The target, a putative flavodoxin-1 from Halolactibacillus: MKACFVYTSLTGNTKAIIDMINQEMLSSGIETKVYKIKDLSYDTLTSYDYLIIGTYTFGNGVLPKEMRPLYDYFSRVNMPSLKTAIVGTGDRFYPYFCGAVDQLVEPLKQHTDLRVTMKVELYPEEKDKVKIPRLIHSLTK

The starting binder, a nanobody (VHH): EVQLVESGGGLVQAGESLRLSCAASGSTSSIIVEGWYRQPPGKQREGVAAILPGGRLHYAESVKGRFAISKANAKNTVYLQMNSLRPEDTAVYYCKVEAEDGIYWGQGTQVTVSS

Folding the sequences together gives this model.
Amino acid sequence: MKACFVYTSLTGNTKAIIDMINQEMLSSGIETKVYKIKDLSYDTLTSYDYLIIGTYTFGNGVLPKEMRPLYDYFSRVNMPSLKTAIVGTGDRFYPYFCGAVDQLVEPLKQHTDLRVTMKVELYPEEKDKVKIPRLIHSLTK
Amino acid sequence: EVQLVESGGGLVQAGESLRLSCAASGSTSSIIVEGWYRQPPGKQREGVAAILPGGRLHYAESVKGRFAISKANAKNTVYLQMNSLRPEDTAVYYCKVEAEDGIYWGQGTQVTVSS
Repeated sequence: MKACFVYTSLTGNTKAIIDMINQEMLSSGIETKVYKIKDLSYDTLTSYDYLIIGTYTFGNGVLPKEMRPLYDYFSRVNMPSLKTAIVGTGDRFYPYFCGAVDQLVEPLKQHTDLRVTMKVELYPEEKDKVKIPRLIHSLTK
Repeated sequence: EVQLVESGGGLVQAGESLRLSCAASGSTSSIIVEGWYRQPPGKQREGVAAILPGGRLHYAESVKGRFAISKANAKNTVYLQMNSLRPEDTAVYYCKVEAEDGIYWGQGTQVTVSS
């Protein structure tokens, strides 16, 4: 079983939660590769069983521009056997907490096997870490 | 990179007003969101006001109608007009920006409101 992580991170919050999930998946015997979104070759996604997407949200609830090509890719490419997870970080002060996660749900739900989403407020804390086993179970079952 | 310098804090009486300023320098064209946060004594830092893309203004419920955020683009300066101040507005106020390359904070300016 092989997992691809693709992420963008502004302050390190998204990278931190992605690294924690990656560490747990490696401990479970799953081979993983981690890419920044700008380094992802979309053609390679067919070689993976799982895709974990990590994104932050701007204060206006909007998907980062570097995630737009991924949004567009899955709006037109079907990979129904690819099991996907969307993980996001955000700030609850703003009106649309983790709105980037919500925007990605539509193409991923329609064009992949979207299994789970996770929203993290700012830097991951113990309350977020305890959710990681459930996320991996939901993704891999 | 962006550097932020706050000014305008001080000691005032309840019911009075203050205007905070946040001067931005450096890569200011990459700024996407500007805002103010505050940290009351013994409490966690909390959001106060923000200017979102498109110029939309957003406020915490506790300050709506009393505080106004604005920006002077020619000066790369964001303001927080704080009216009808209350003792519970006492806090260190921080300027924050979200830019393409990171999130930046000022060092903070103390606002103290006495009864």

The site lay in the target's loops, at L10 and T11, F58 to N60, D91, and F93 to P95. Numbering is sequential along each chain, with no antibody scheme. All structures and binding effects here were inferred by computation, and none was observed experimentally.

At the start, the binder's CDR1 rested on target F58 and Y94, and CDR2 on N60 and F93 to P95. CDR3 reached L10, T11, G59, K65, D91 and Y94, while framework Y37 hydrogen-bonded to D91. Each mutant was compared with the parent sequence, meaning the best design up to that point. Substitutions always refer to the binder.

## Mutant 1: position 100

E100->M ranked lower than the parent sequence. This CDR3 glutamate had formed a salt bridge with target K65, which neutral methionine cannot do. Losing it may have mattered in this loop context, but the mutant could not be placed reliably on the target, leaving the cause uncertain.

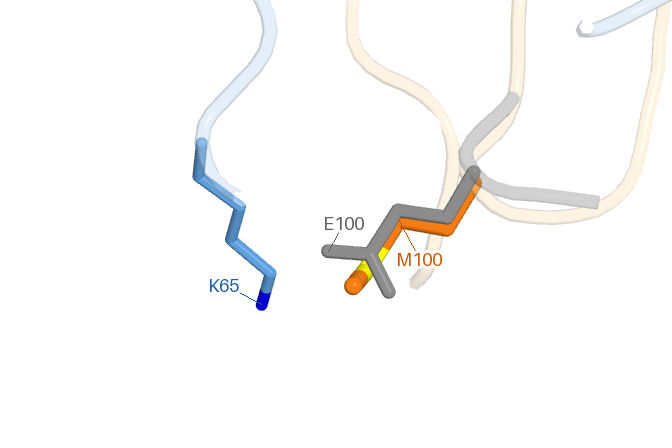
E100->M overlaid on the earlier pose near target K65, with the old side chain gray, the new one orange and target residues blue. The close-ups each come from a single predicted structure, whose polar contacts are dashed; the text goes by what most predictions agree on, which may be fewer bonds.

## Mutant 2: positions 53 and 58

P53->Y + H58->M was predicted to diminish binding, and no dependable pose emerged. In CDR2, P53 had leaned on target N60, while H58 had packed against F93 and P95 and hydrogen-bonded to the F93 backbone. Methionine cannot supply that bond, although the bulky tyrosine could equally have been responsible.

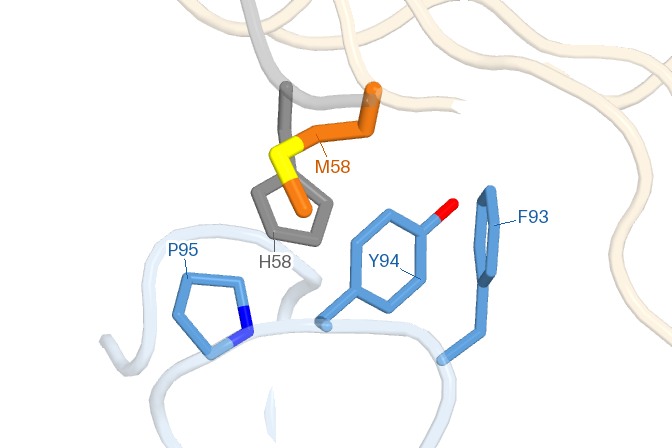
H58->M with target F93, Y94 and P95.

## Mutant 3: positions 53 and 56

With P53->I + R56->K, the ranking was essentially unchanged, and the parent sequence was kept. Isoleucine sat against target N60 as proline had, while lysine gave up arginine's faint contact with target Y96. Neither original CDR2 residue seemed essential.

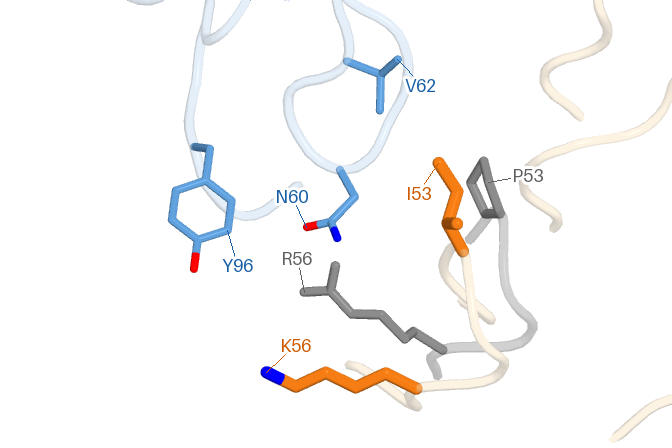
P53->I + R56->K with target N60, V62 and Y96.

## Mutant 4: position 52

L52->G was predicted to bind worse. The CDR2 leucine had covered target Y94 and P95, two rings well suited to a hydrophobic partner. Glycine probably left them uncovered and loosened the loop, though the resulting pose was too uncertain to tell.

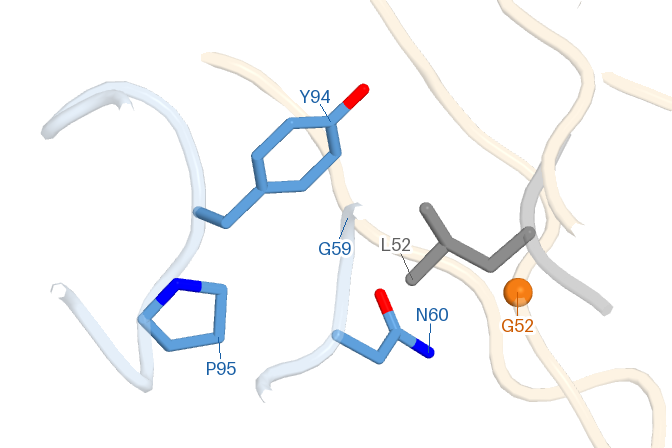
L52->G with target G59, N60, Y94 and P95.

## Mutant 5: positions 33, 56 and 100

The combination V33->L + R56->Y + E100->R ranked lower and had no trustworthy pose. It enlarged the CDR1 residue touching target Y94, replaced an arginine that grazed Y96, and put a positive charge where glutamate had paired with K65. Crowding and repulsion were both plausible, but could not be separated.

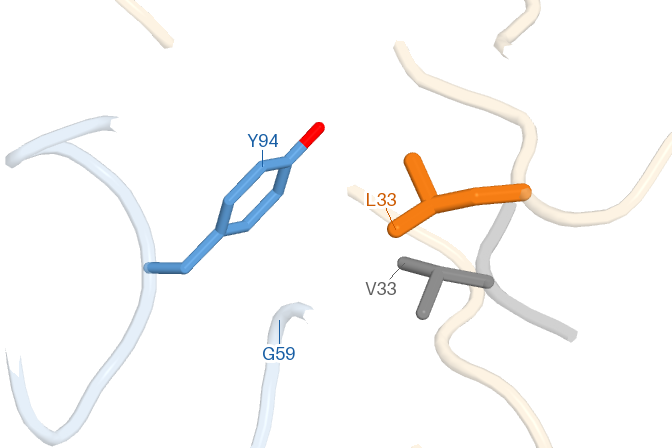
V33->L with target G59 and Y94.

## Mutant 6: positions 53, 99 and 101

P53->S + A99->S + D101->T was predicted to boost binding and became the parent sequence. S53 kept the packing on target N60 and added a hydrogen bond, a natural pairing of hydroxyl and amide. In CDR3, S99 began to brush target L10 and F58, and T101 grazed L10 as aspartate had. The new bond may have helped, but no substitution was tested alone.

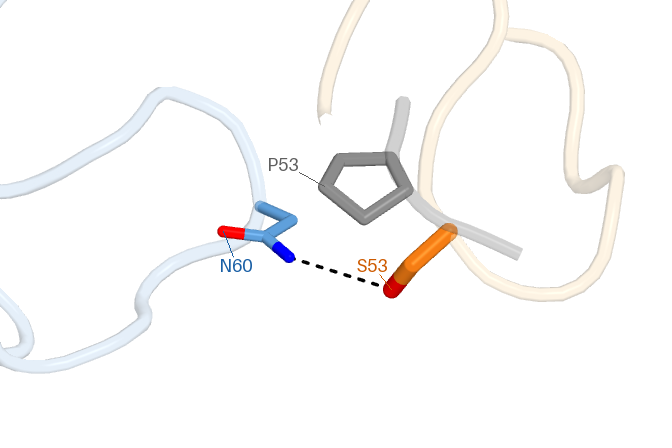
P53->S with target N60.

## Mutant 7: positions 32, 52 and 102

Predicted binding fell sharply with I32->F + L52->V + G102->P, and the pose became unreliable. In CDR1, I32 had packed on target F58; L52 had covered Y94 and P95; and G102 in CDR3 had skimmed L10. A larger ring, a shorter side chain or a stiffer backbone could each have spoiled the fit.

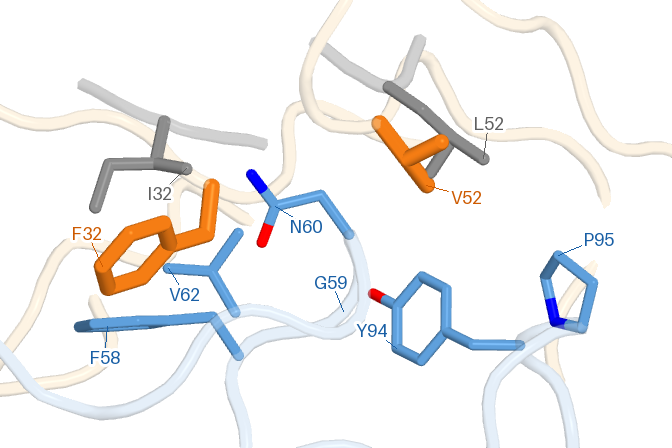
L52->V + I32->F overlaid on the earlier pose, with target F58, G59, N60, Y94 and P95.

## Mutant 8: positions 32 and 99

I32->V + S99->G ranked below the parent sequence. Valine, one carbon shorter than isoleucine, no longer held contact with target F58, and glycine lost serine's light touch on L10 and F58. Together they probably left the F58 ring short of packing partners.

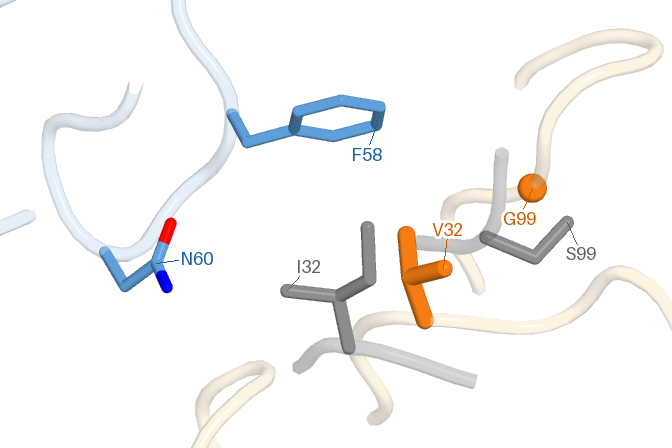
I32->V + S99->G with target F58 and N60.

## Mutant 9: positions 59 and 100

Y59->A + E100->P was predicted to bind better, and both substitutions were carried forward. Alanine gave up a marginal CDR2 contact with target F93. E100 had by now only brushed target F58 and K65, so there was no salt bridge to lose, and proline brushed L10 and F58 instead. Binder E98 gained packing on F58, while S53 lost its hydrogen bond to N60. Proline may have steadied CDR3, though its share of the gain was unknown.

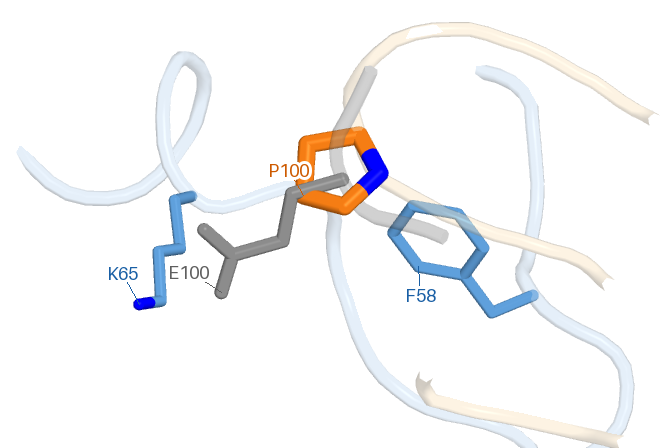
E100->P with target F58 and K65.

## Mutant 10: position 57

L57->T ranked higher and became the parent sequence. Neither residue at this CDR2 position made steady contact with the target, and binder S53 lost its packing on target N60. The contacts did not explain the gain.

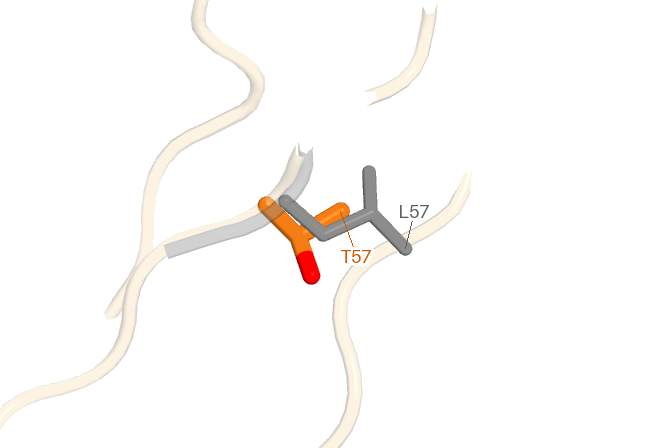
L57->T, with no target residue close enough to be drawn.

## Mutant 11: position 103

I103->V left predicted binding about the same and was not adopted. Valine packed on target L10 and T11 just as isoleucine had, so this CDR3 position seemed to accept either branched hydrophobe. Binder E98 lost its hydrogen bond to target Y94 at no apparent cost.

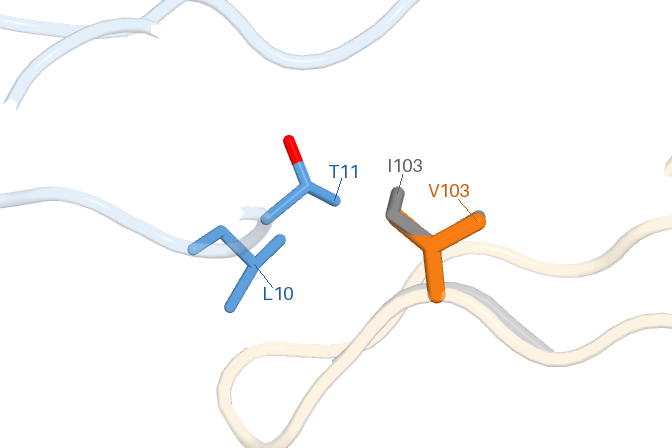
I103->V with target L10 and T11.

## Mutant 12: positions 33 and 56

V33->Y + R56->Y was predicted to diminish binding greatly, with no credible pose. V33 had been nestled against target G59, N60 and Y94, where a tyrosine probably would not fit. R56 had by then formed a hydrogen bond to target Y96, so replacing it may also have contributed.

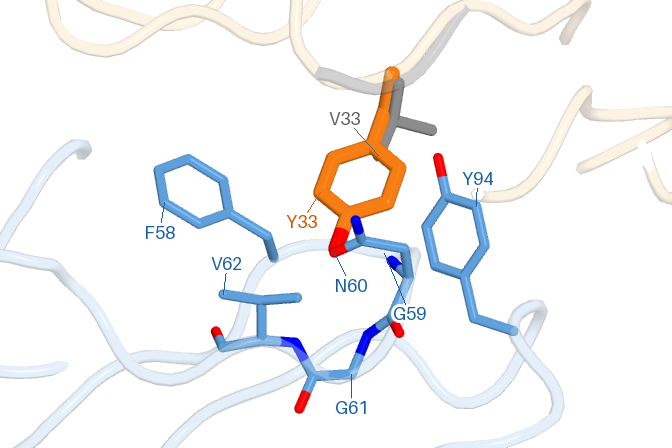
V33->Y overlaid on the earlier pose, with target F58 to V62 and Y94.

## Mutant 13: position 33

V33->I ranked far lower. Isoleucine kept the contact with target Y94 but lost G59 and N60, and binder A50 also came off Y94. A regained hydrogen bond from S53 to N60 did not compensate. One extra carbon apparently upset a tight fit, consistent with the losses in mutants carrying leucine or tyrosine here.

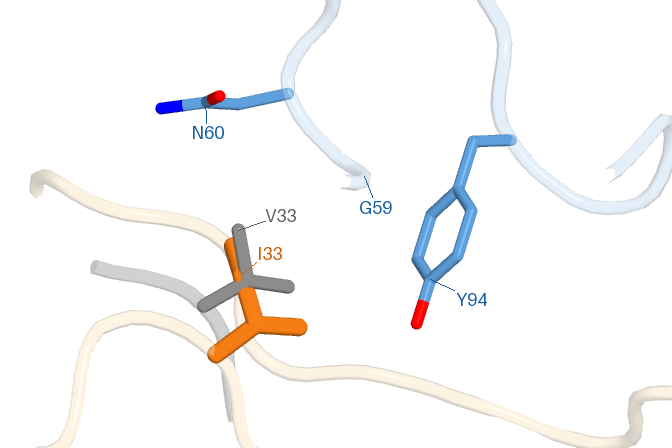
V33->I with target G59, N60 and Y94.

## Mutant 14: position 99

S99->L was predicted to bind much worse. Despite its size, leucine only skimmed target L10 and F58, as serine had. The bond from binder E98 to target Y94 disappeared, but mutant 11 had lost it harmlessly, so the contacts did not account for the drop. The added bulk may have strained CDR3.

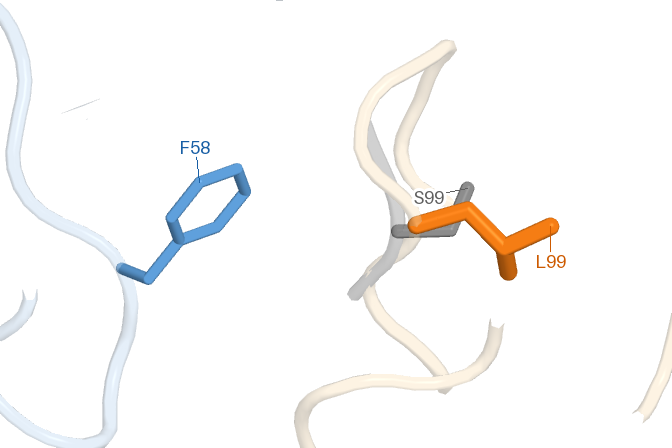
S99->L with target F58.

## Mutant 15: position 50

A50->Q ranked far below the parent sequence and could not be positioned with confidence. The methyl group of this CDR2 alanine had sat against target F93 and Y94. A long, polar glutamine probably had neither room nor suitable partners beside those rings.

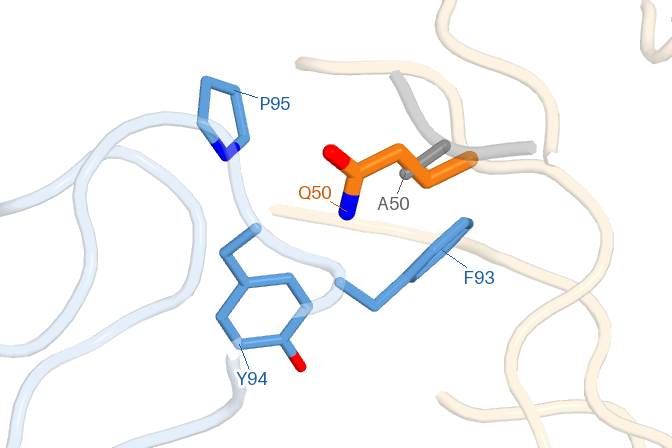
A50->Q with target F93, Y94 and P95.

## Mutant 16: positions 54, 99 and 103

G54->E + S99->A + I103->V was predicted to boost binding and became the parent sequence. Position 54 in CDR2 stayed clear of the target, the restored A99 brushed target L10 and F58 as serine had, and V103 retained the packing on L10 and T11. Binder E98 again lost its bond to Y94. Since I103->V alone had been neutral, the gain plausibly involved the other two, but no new contact explained it.

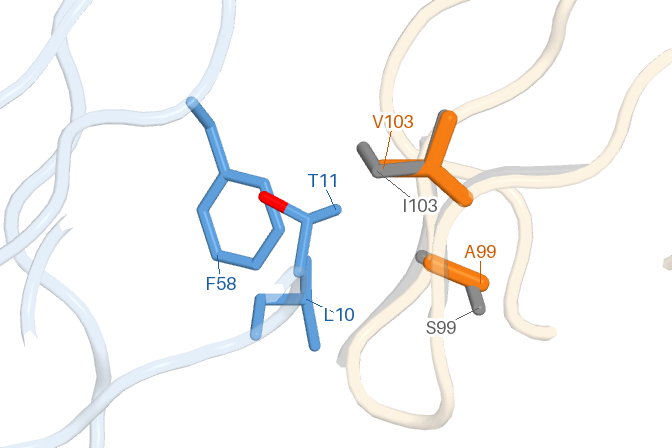
I103->V + S99->A with target L10, T11 and F58.

## Mutant 17: positions 50, 52 and 99

For A50->D + L52->T + A99->T, predicted binding was far worse. D50 still touched target F93 and Y94, but placed a charge against their rings. T52 kept N60 while losing Y94 and P95, and T99 remained peripheral. Binder H58 lost its bond to the F93 backbone, and E98 its packing on F58.

There were gains too: binder Y37 packed on F93, K96 formed a salt bridge with D91, and E98 bonded to Y94. These apparently could not offset the disruption around the aromatic patch.

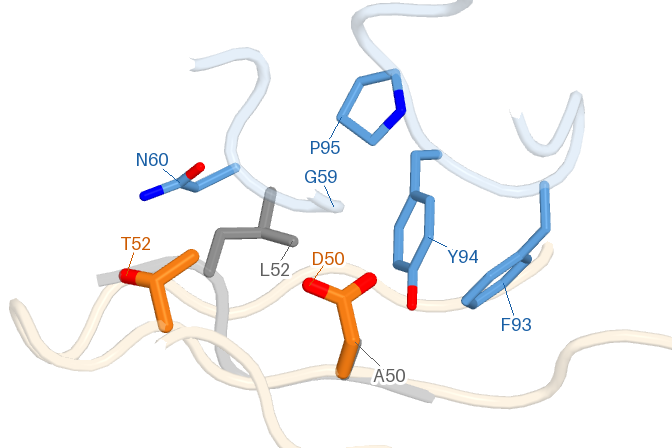
L52->T + A50->D with target G59, N60, F93, Y94 and P95.

## Mutant 18: positions 52 and 101

L52->R + T101->Y ranked much lower, without a reliable pose. L52 had packed on target N60, Y94 and P95, whereas T101 had only grazed L10. Putting a long, charged arginine in leucine's place was the likelier cause, though the tyrosine could not be ruled out.

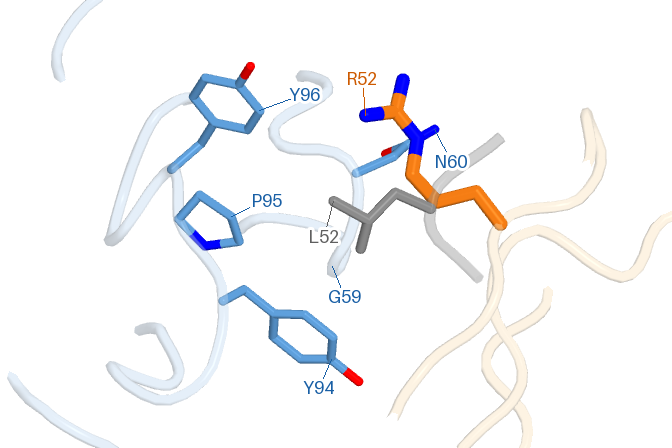
L52->R with target G59, N60, Y94, P95 and Y96.

## What the predictions favored

The best design overall was mutant 16: EVQLVESGGGLVQAGESLRLSCAASGSTSSIIVEGWYRQPPGKQREGVAAILSEGRTHAAESVKGRFAISKANAKNTVYLQMNSLRPEDTAVYYCKVEAPTGVYWGQGTQVTVSS

It ranked far higher than the start and had a confidently modelled interface. Its net substitutions were P53->S + G54->E + L57->T + Y59->A + E100->P + D101->T + I103->V.

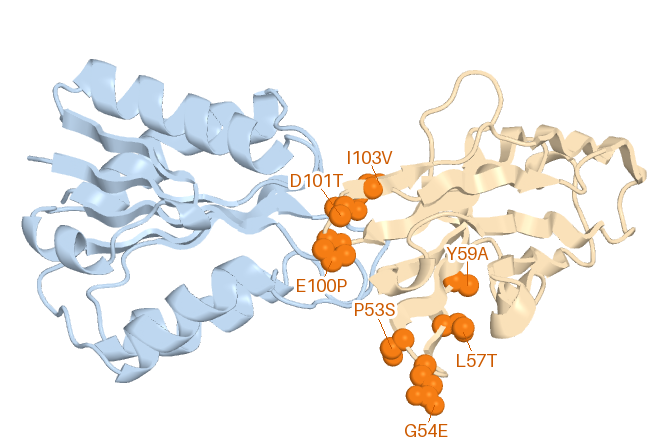
The final complex, with the target pale blue, the binder pale orange and side chains that differ from the start shown as orange spheres.

The predictions favored close, mostly hydrophobic packing around target F58 and F93 to P95. On the binder, that meant isoleucine at 32 against F58, valine at 33 against G59, N60 and Y94, a small alanine at 50 against F93 and Y94, and leucine at 52 across N60, Y94 and P95. Either valine or isoleucine at 103 covered L10 and T11.

Three polar residues completed the interface. Binder H58 bonded to the F93 backbone and packed on F93 and P95, E98 bonded to the G59 backbone and packed on F58, and Y37 bonded to D91 and Y94. Y37 and E98 were never substituted, so their importance was untested. The starting salt bridges to target K65 and D91 were absent from the final interface.

The predicted gains came from changes at the rim or away from the target, while every mutant altering binder position 32, 33, 50, 52 or 58 ranked lower, often with other substitutions present. The predictions therefore favored leaving that core intact and avoiding extra bulk at 33 or 99, larger polar or charged groups at 50, and shorter or charged side chains at 52.